Engineer: A phenylalanine on a helix sits amid the site we're considering, on a helix-turn-helix transcriptional regulator from Peribacillus. The binder is a nanobody, numbered sequentially along its chain.

Target: MKIEVGSVINELRIKQNLTREELAKDICEPITLLDYERSISSPTIDELGLLADKLKVDLSYFFTTKNEPIYNYIETIKLLINRYKRTLNYEAIYEIV

Starting binder: EVQLVESGGGVVQPGGSLRLSCAASGFSSKIIVTYWYRQAAGIERELIASITLGGGTNYVDSVKGRFTISRDNSENTMYLQMNSLRAEDTGLYYCASFIVLISEGNIIKAYWGQGTLVTVSS

Predicted complex (target, then binder):
Amino acid sequence: MKIEVGSVINELRIKQNLTREELAKDICEPITLLDYERSISSPTIDELGLLADKLKVDLSYFFTTKNEPIYNYIETIKLLINRYKRTLNYEAIYEIV
Amino acid sequence: EVQLVESGGGVVQPGGSLRLSCAASGFSSKIIVTYWYRQAAGIERELIASITLGGGTNYVDSVKGRFTISRDNSENTMYLQMNSLRAEDTGLYYCASFIVLISEGNIIKAYWGQGTLVTVSS
């Protein structure tokens, strides 16, 4: 398994149904973001920070391994929240959190 | 050019200890996170430990309590202290890091070391 920030950016963008134009606005060109996602080029730490803000994660999210318990917990909560939004059962979600 | 160099591998008996080092070369770089991976023969490379710039550590269950990841005061060298070694710990150990390249406009790149061999046998 390779360690790359680009694949994480891509996964988060797709999960949030954002186009590259939407995510890249005020940060970089959409074609540059595509290059970042494919690991053809690398973002600056400042660009990654701005991307993290728009993707609603802490910058550390990109450097935490998927095997860490906190990473897996956060992803599980996000999936549960998305499912429960369709059932309109927000109180059940908050009782779990 | 930034390079990661592992050292400290060798042959030890079961129950023994080894200390692996991962050193980054380069004046204009900053290590954000370092990972240690190992690869046994015929098995996929596995993540075993990590340490972030802020000092946060994580370990897989198979090494918890036996292995400790740390860094020196300069933050350019990371260590993996391996105690109570077992035959199943035999393998090629790699460090990997995300590094900010200050001389290249603070871009973030991932680097891998060449690997250092650990053999645990009688």

Analyst: That is target F63, met by binder I32, V33, Y35, F98 and I108. Nearby, the binder's CDR3 loop pairs its backbone with target P43 and I45. All structures and binding effects here come from computed complexes and their interfaces, with nothing measured.

Engineer: What's the likely effect of I32->V + Y35->F + N106->P?

Analyst: I32 touches target F63, Y35 meets target I3 and hydrogen-bonds to F63's backbone, and N106 pairs backbones with target I45. Likely a large loss in binding, with no reliable pose. Phenylalanine lacks the hydroxyl and proline restricts the backbone, so either could disrupt a hydrogen bond.

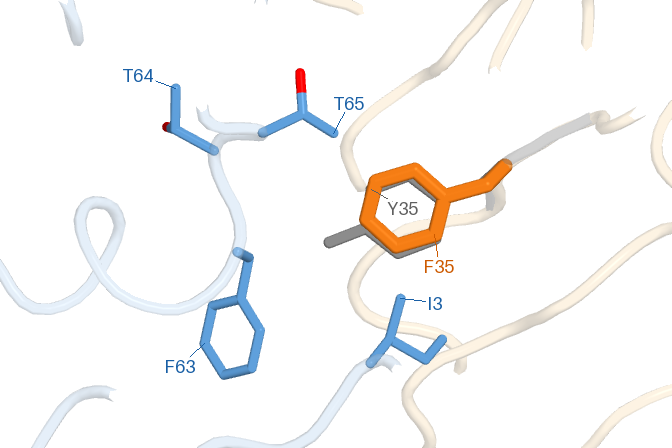
Y35->F overlaid on the earlier pose near target I3 and F63, with the old side chain gray, the new orange and target residues blue. The close-ups each come from a single predicted structure, whose polar contacts are dashed; only those that persist from model to model count as bonds in the text.

Engineer: Is N58->H + N106->L + K109->Q likely to gain or lose affinity?

Analyst: N58 rests against target E68, N106 bonds to I45, and K109 grazes S42. It is likely to lose affinity. Its placement is uncertain, so contacts can't say which substitution is responsible.

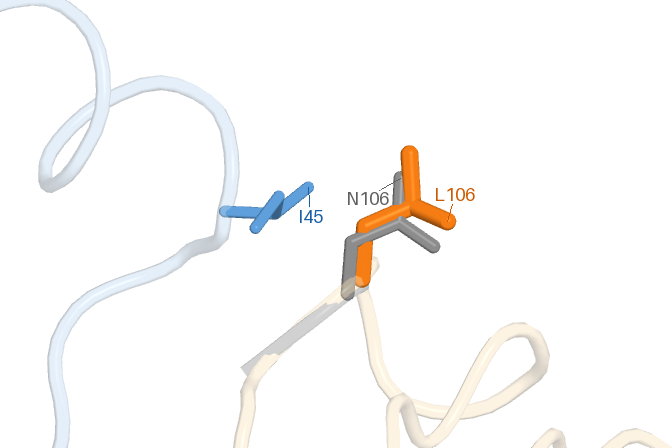
N106->L overlaid beside target I45.

Engineer: How does A96->V + N106->V + I107->A fare against the incumbent, our best design so far?

Analyst: A96 brushes target I3, N106 bonds to I45, and I107 covers P43 and T44. It is predicted to fare far worse, without settling into a pose. Alanine may leave that target loop poorly covered, though its effect isn't isolated.

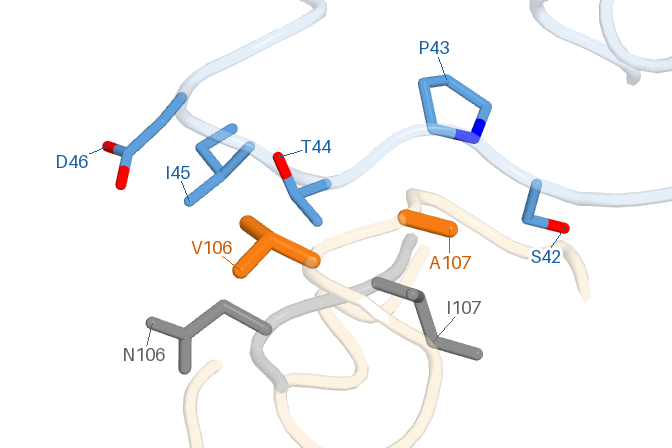
N106->V + I107->A overlaid near target P43, T44 and I45.

Engineer: Explain what F98->R + I107->P does to binding.

Analyst: F98 nestles among target I3, E4, V5 and F63, while I107 lies along P43 and T44. The pair severely impairs predicted binding, leaving no dependable pose. Arginine brings charge to a largely nonpolar patch, and proline may distort CDR3.

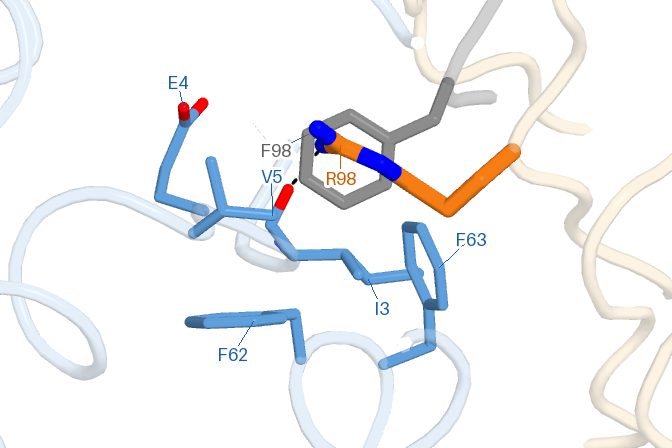
F98->R among target I3, E4, V5 and F63.

Engineer: Does F98->L + N106->E + I107->P show enhanced affinity?

Analyst: The original residues meet the target's I3 and F63 patch and its stretch from P43 to I45. No, predicted affinity is greatly diminished, and the pose is unresolved. Leucine preserves nonpolar character, but with two accompanying substitutions we can't judge it separately.

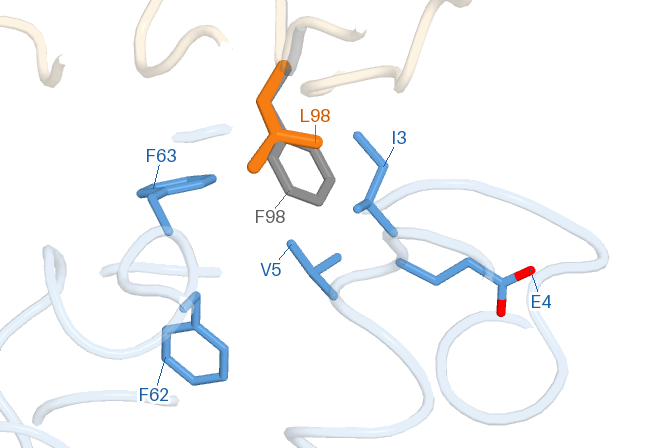
F98->L overlaid near target I3, V5 and F63.

Engineer: What's the likely effect of I32->Y + S97->I + A110->L?

Analyst: I32 contacts target F63, while A110 and, faintly, S97 contact I3. Likely a large loss in binding. No convincing complex emerges; all three side chains grow, so crowding is plausible.

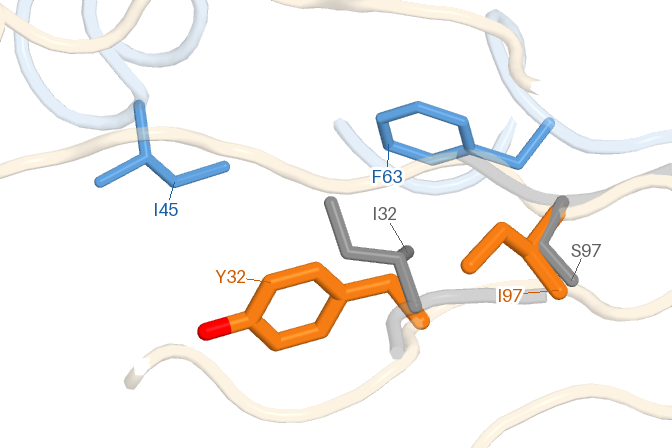
I32->Y + S97->I overlaid near target I45 and F63.

Engineer: Assess whether S97->F + I107->L + K109->S gains or loses affinity.

Analyst: S97 and K109 skim target I3 and S42 respectively, and I107 covers P43 and T44. This candidate is likely to lose much affinity. Its pose is uncertain, though added bulk at 97 or altered branching at 107 could unsettle CDR3.

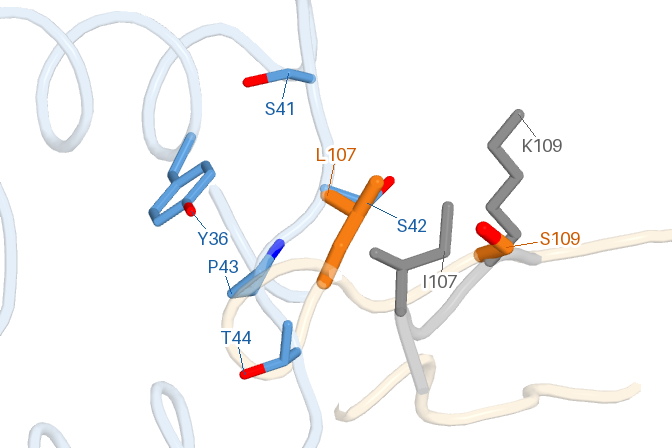
I107->L + K109->S overlaid near target S42, P43 and T44.

Engineer: How does T52->S + V100->L + I108->V fare?

Analyst: T52 has no consistent partner, and V100 grazes target I45. I108 hydrogen-bonds through its backbone to target S42 and P43 and touches T44, I45, L48 and F63. The candidate is predicted to fare better and becomes the incumbent.

In a shifted pose, S52 hydrogen-bonds to target E68, L100 leans on I45, and V108 keeps P43, I45 and F63. Binder I107 adds target S42, while binder L47 loses T65, and S50 and N58 lose E68. The new fit may outweigh those losses, but no single substitution can claim the credit.

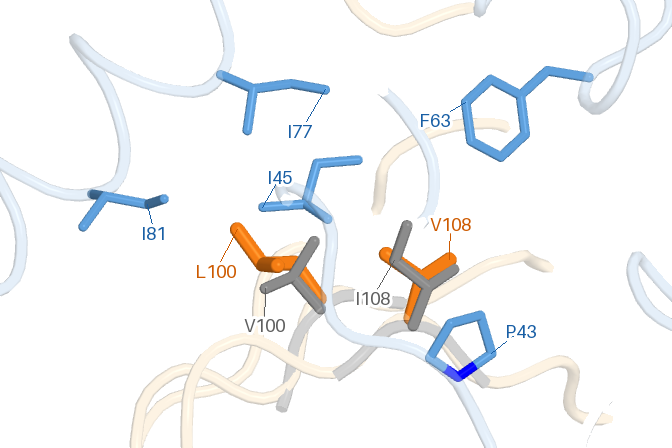
I108->V + V100->L near target P43, I45 and F63, with the old binder overlaid on the new pose.

Engineer: What does Y35->T + L100->W do to binding?

Analyst: Y35 engages target I3 and F63's backbone, and L100 meets I45. Predicted binding is badly impaired, with no trustworthy pose. Threonine is probably too short for tyrosine's hydrogen bond, and tryptophan may be too large.

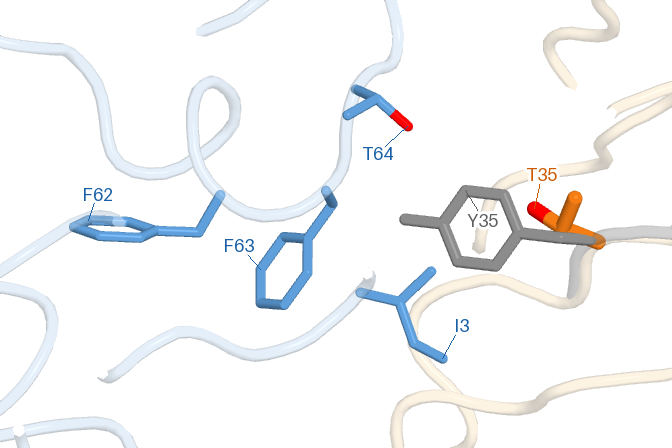
Y35->T overlaid near target I3 and F63.

Engineer: Does I32->L enhance affinity over the incumbent?

Analyst: I32 sits against target F63. No, predicted affinity is diminished. L32 only grazes F63, although binder A96 gains contact with target I3. These side chains are isomers, so the position of the branch probably matters.

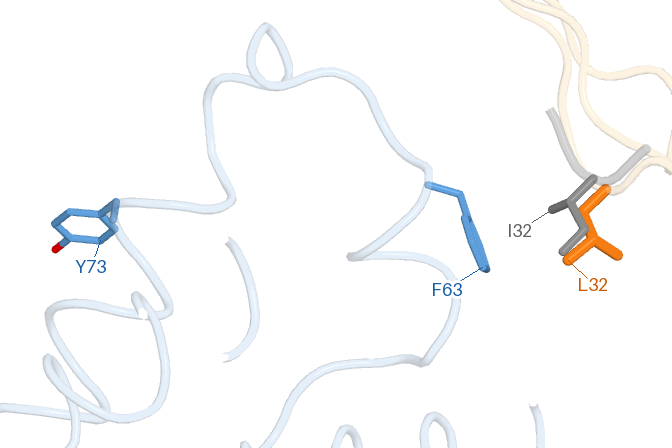
I32->L beside target F63 and Y73.

Engineer: What's the likely effect of F98->R alone?

Analyst: F98 spans target I3, E4, V5 and F63. Likely a large loss in binding, with no clear placement. This substitution is damaging even without the earlier proline, presumably because a flexible, charged chain replaces a ring in nonpolar surroundings.

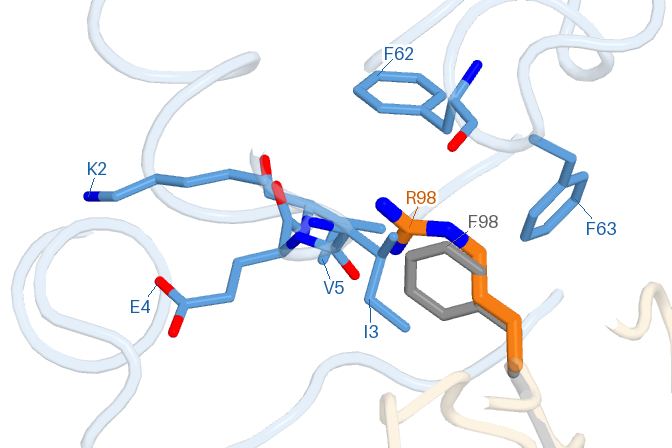
F98->R overlaid among target I3, V5 and F63.

Engineer: Is N106->G likely to gain or lose affinity?

Analyst: N106 shares a backbone hydrogen bond with target I45. It is likely to lose a great deal, and no reliable pose remains. Glycine could form the same bond, so that contact alone doesn't explain it. Extra flexibility may make the loop harder to hold in shape.

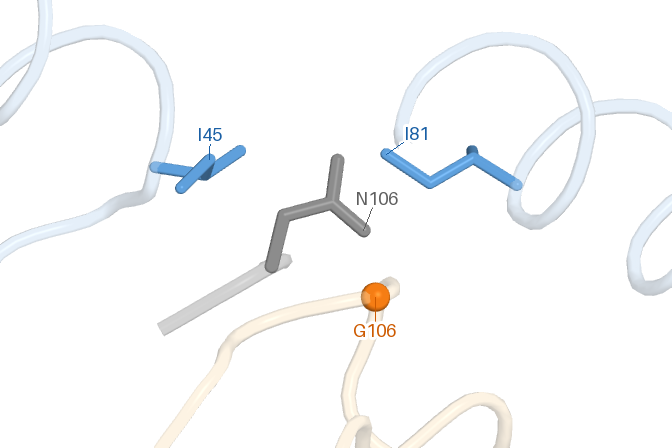
N106->G overlaid near target I45 and I81.

Engineer: Briefly, how does G55->R + L100->D fare?

Analyst: G55 has no regular target contact, while L100 touches target I45. It is predicted to fare far worse, with its position undetermined. Burying aspartate against isoleucine would be costly, although the arginine may contribute.

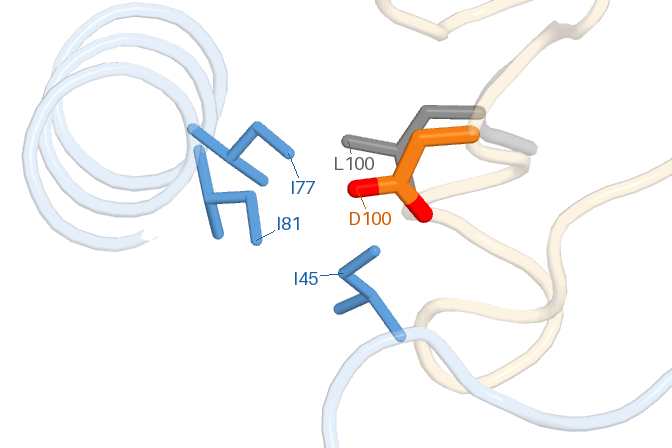
L100->D overlaid near target I45, I77 and I81.

Engineer: Explain what K30->I + L100->V does.

Analyst: K30 lacks a lasting partner, and L100 rests on target I45. The pair enhances predicted binding and is carried forward. I30 lies against target L80 and I81, the restored V100 brushes I77 and I81, and binder I32 adds target Y73 and I77. Better coverage of that nonpolar helix face is a plausible reason, though neither substitution is isolated.

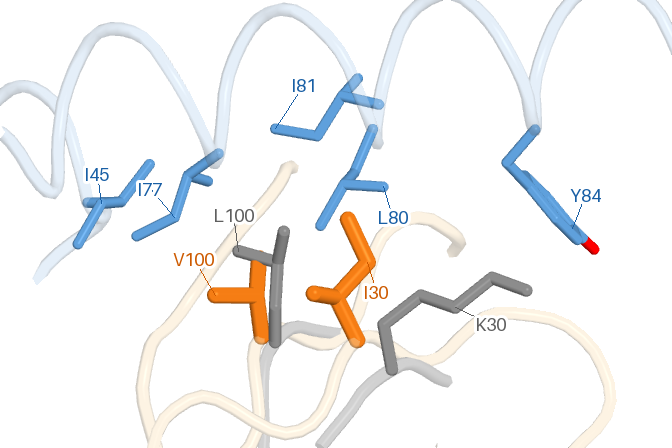
K30->I + L100->V near target I45, I77, L80 and I81.

Engineer: Does V33->L show enhanced affinity?

Analyst: V33 contacts target F63. No, predicted affinity is sharply diminished. The pose moves and L33 has no stable contact. Binder I30, I32 and Y35 also lose target L80, Y73 and I3 respectively. One extra carbon seems enough to displace a close fit.

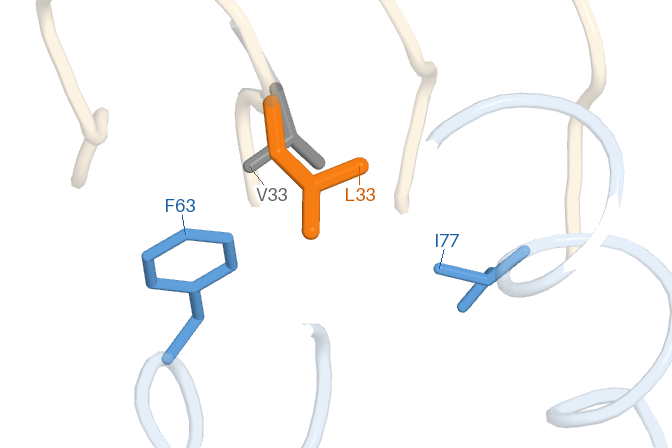
V33->L near target F63 and I77, with the old binder overlaid on the new pose.

Engineer: What's the likely effect of G56->W?

Analyst: G56, in CDR2, makes no sustained target contact. Likely a gain in binding, making this the incumbent. W56 hydrogen-bonds to target K66's backbone and lies across N67, E68 and P69. Binder Y37 gains target I3, and binder L53 trades target L80 for Y73. The indole probably suits this loop by offering both a broad surface and a hydrogen-bond donor.

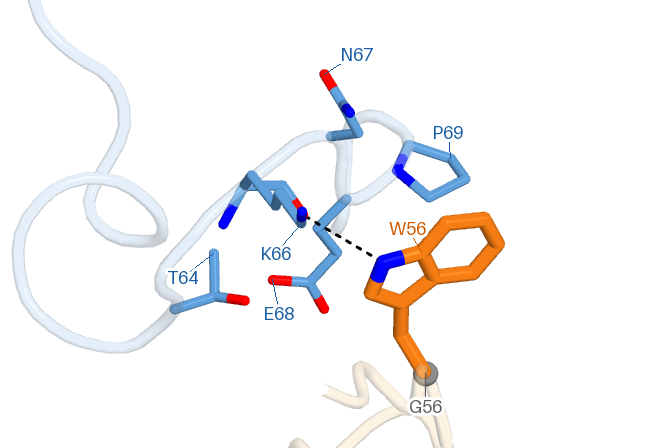
G56->W beside target K66, N67, E68 and P69.

Engineer: Would I107->S gain or lose affinity?

Analyst: I107 covers target S42, P43 and T44. It is likely to lose affinity heavily, and the complex becomes uncertain. Small, polar serine presumably cannot replace isoleucine's packing surface.

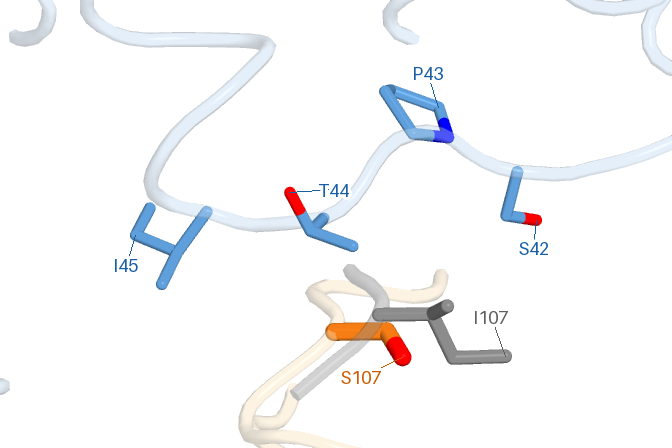
I107->S overlaid near target S42, P43 and T44.

Engineer: How does S28->T + I102->Y + K109->Y compare with the incumbent?

Analyst: S28 touches and hydrogen-bonds to target Y84, I102 meets I81 and Y84, and K109 skims S42. It is predicted to fare far worse, with no credible pose. Larger residues might crowd the target helix, but the cause is unresolved.

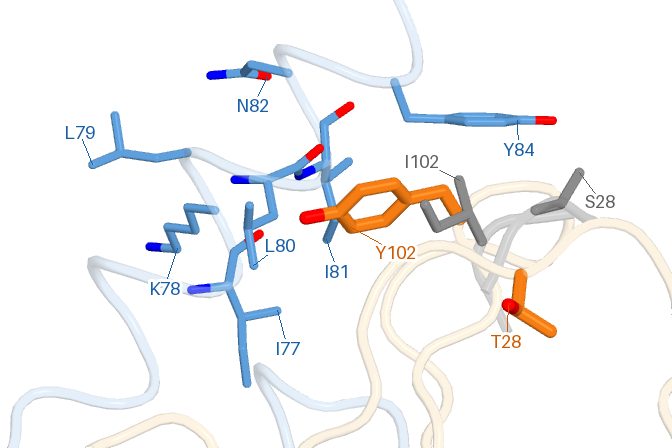
S28->T + I102->Y overlaid near target L80, I81 and Y84.

Engineer: What does N106->D + V108->S do to binding?

Analyst: N106 pairs backbones with target I45 and touches I81; V108 pairs with P43 and contacts I45 and F63. Predicted binding is strongly impaired, and no firm pose results. Added charge and polarity may both sit poorly beside these nonpolar partners.

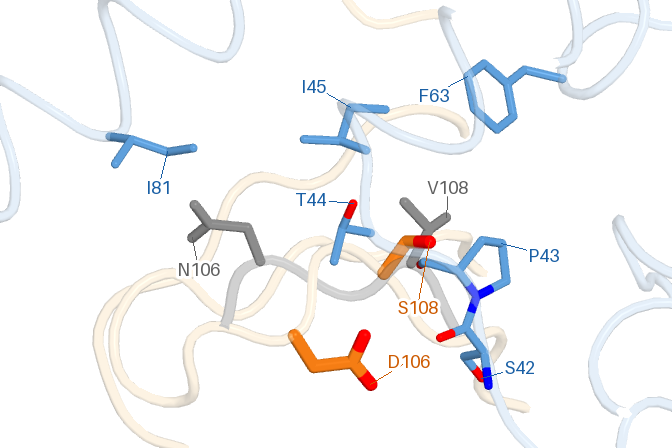
N106->D + V108->S overlaid near target P43, I45, F63 and I81.

Engineer: Which candidate ranks highest overall?

Analyst: The one carrying K30->I + T52->S + G56->W + I108->V, with position 100 back at valine. Its predicted binding is far better than the starting binder's, and its interface is confidently modelled.

Its sequence: EVQLVESGGGVVQPGGSLRLSCAASGFSSIIIVTYWYRQAAGIERELIASISLGGWTNYVDSVKGRFTISRDNSENTMYLQMNSLRAEDTGLYYCASFIVLISEGNIVKAYWGQGTLVTVSS

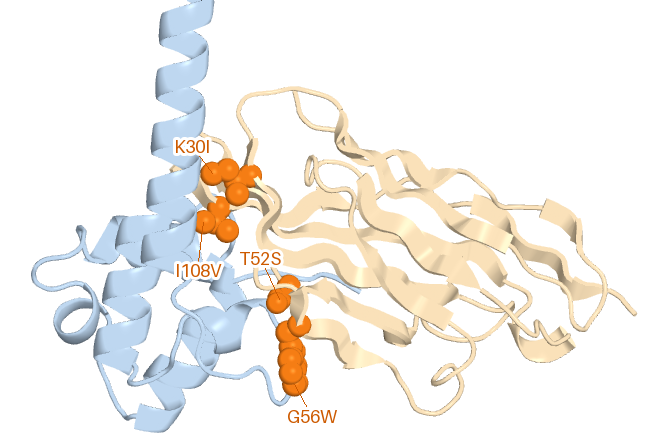
The whole final complex, with the target pale blue, the binder pale orange and side chains differing from the start as orange spheres.

Engineer: So what does this target want from a binder?

Analyst: The predictions favor closely fitted nonpolar side chains around target F63 and I3: beta-branched I32 and V33, aromatic F98, and Y35 with its hydrogen bond. Along target S42 to I45, they favor backbone pairing through binder N106 and V108, with I107 packing between them. The best candidate also covers the target helix around I77 and I81 with aliphatic I30, L53, V100 and I102, and engages the target loop around E68 through small, polar S52 and broad W56.

They argue against leucine at binder 32 or 33, arginine at 98, glycine at 106 and serine at 107, each unfavorable alone. Prolines at 106 or 107, and charge or great bulk at 100, also look risky, though that evidence comes only from combined substitutions.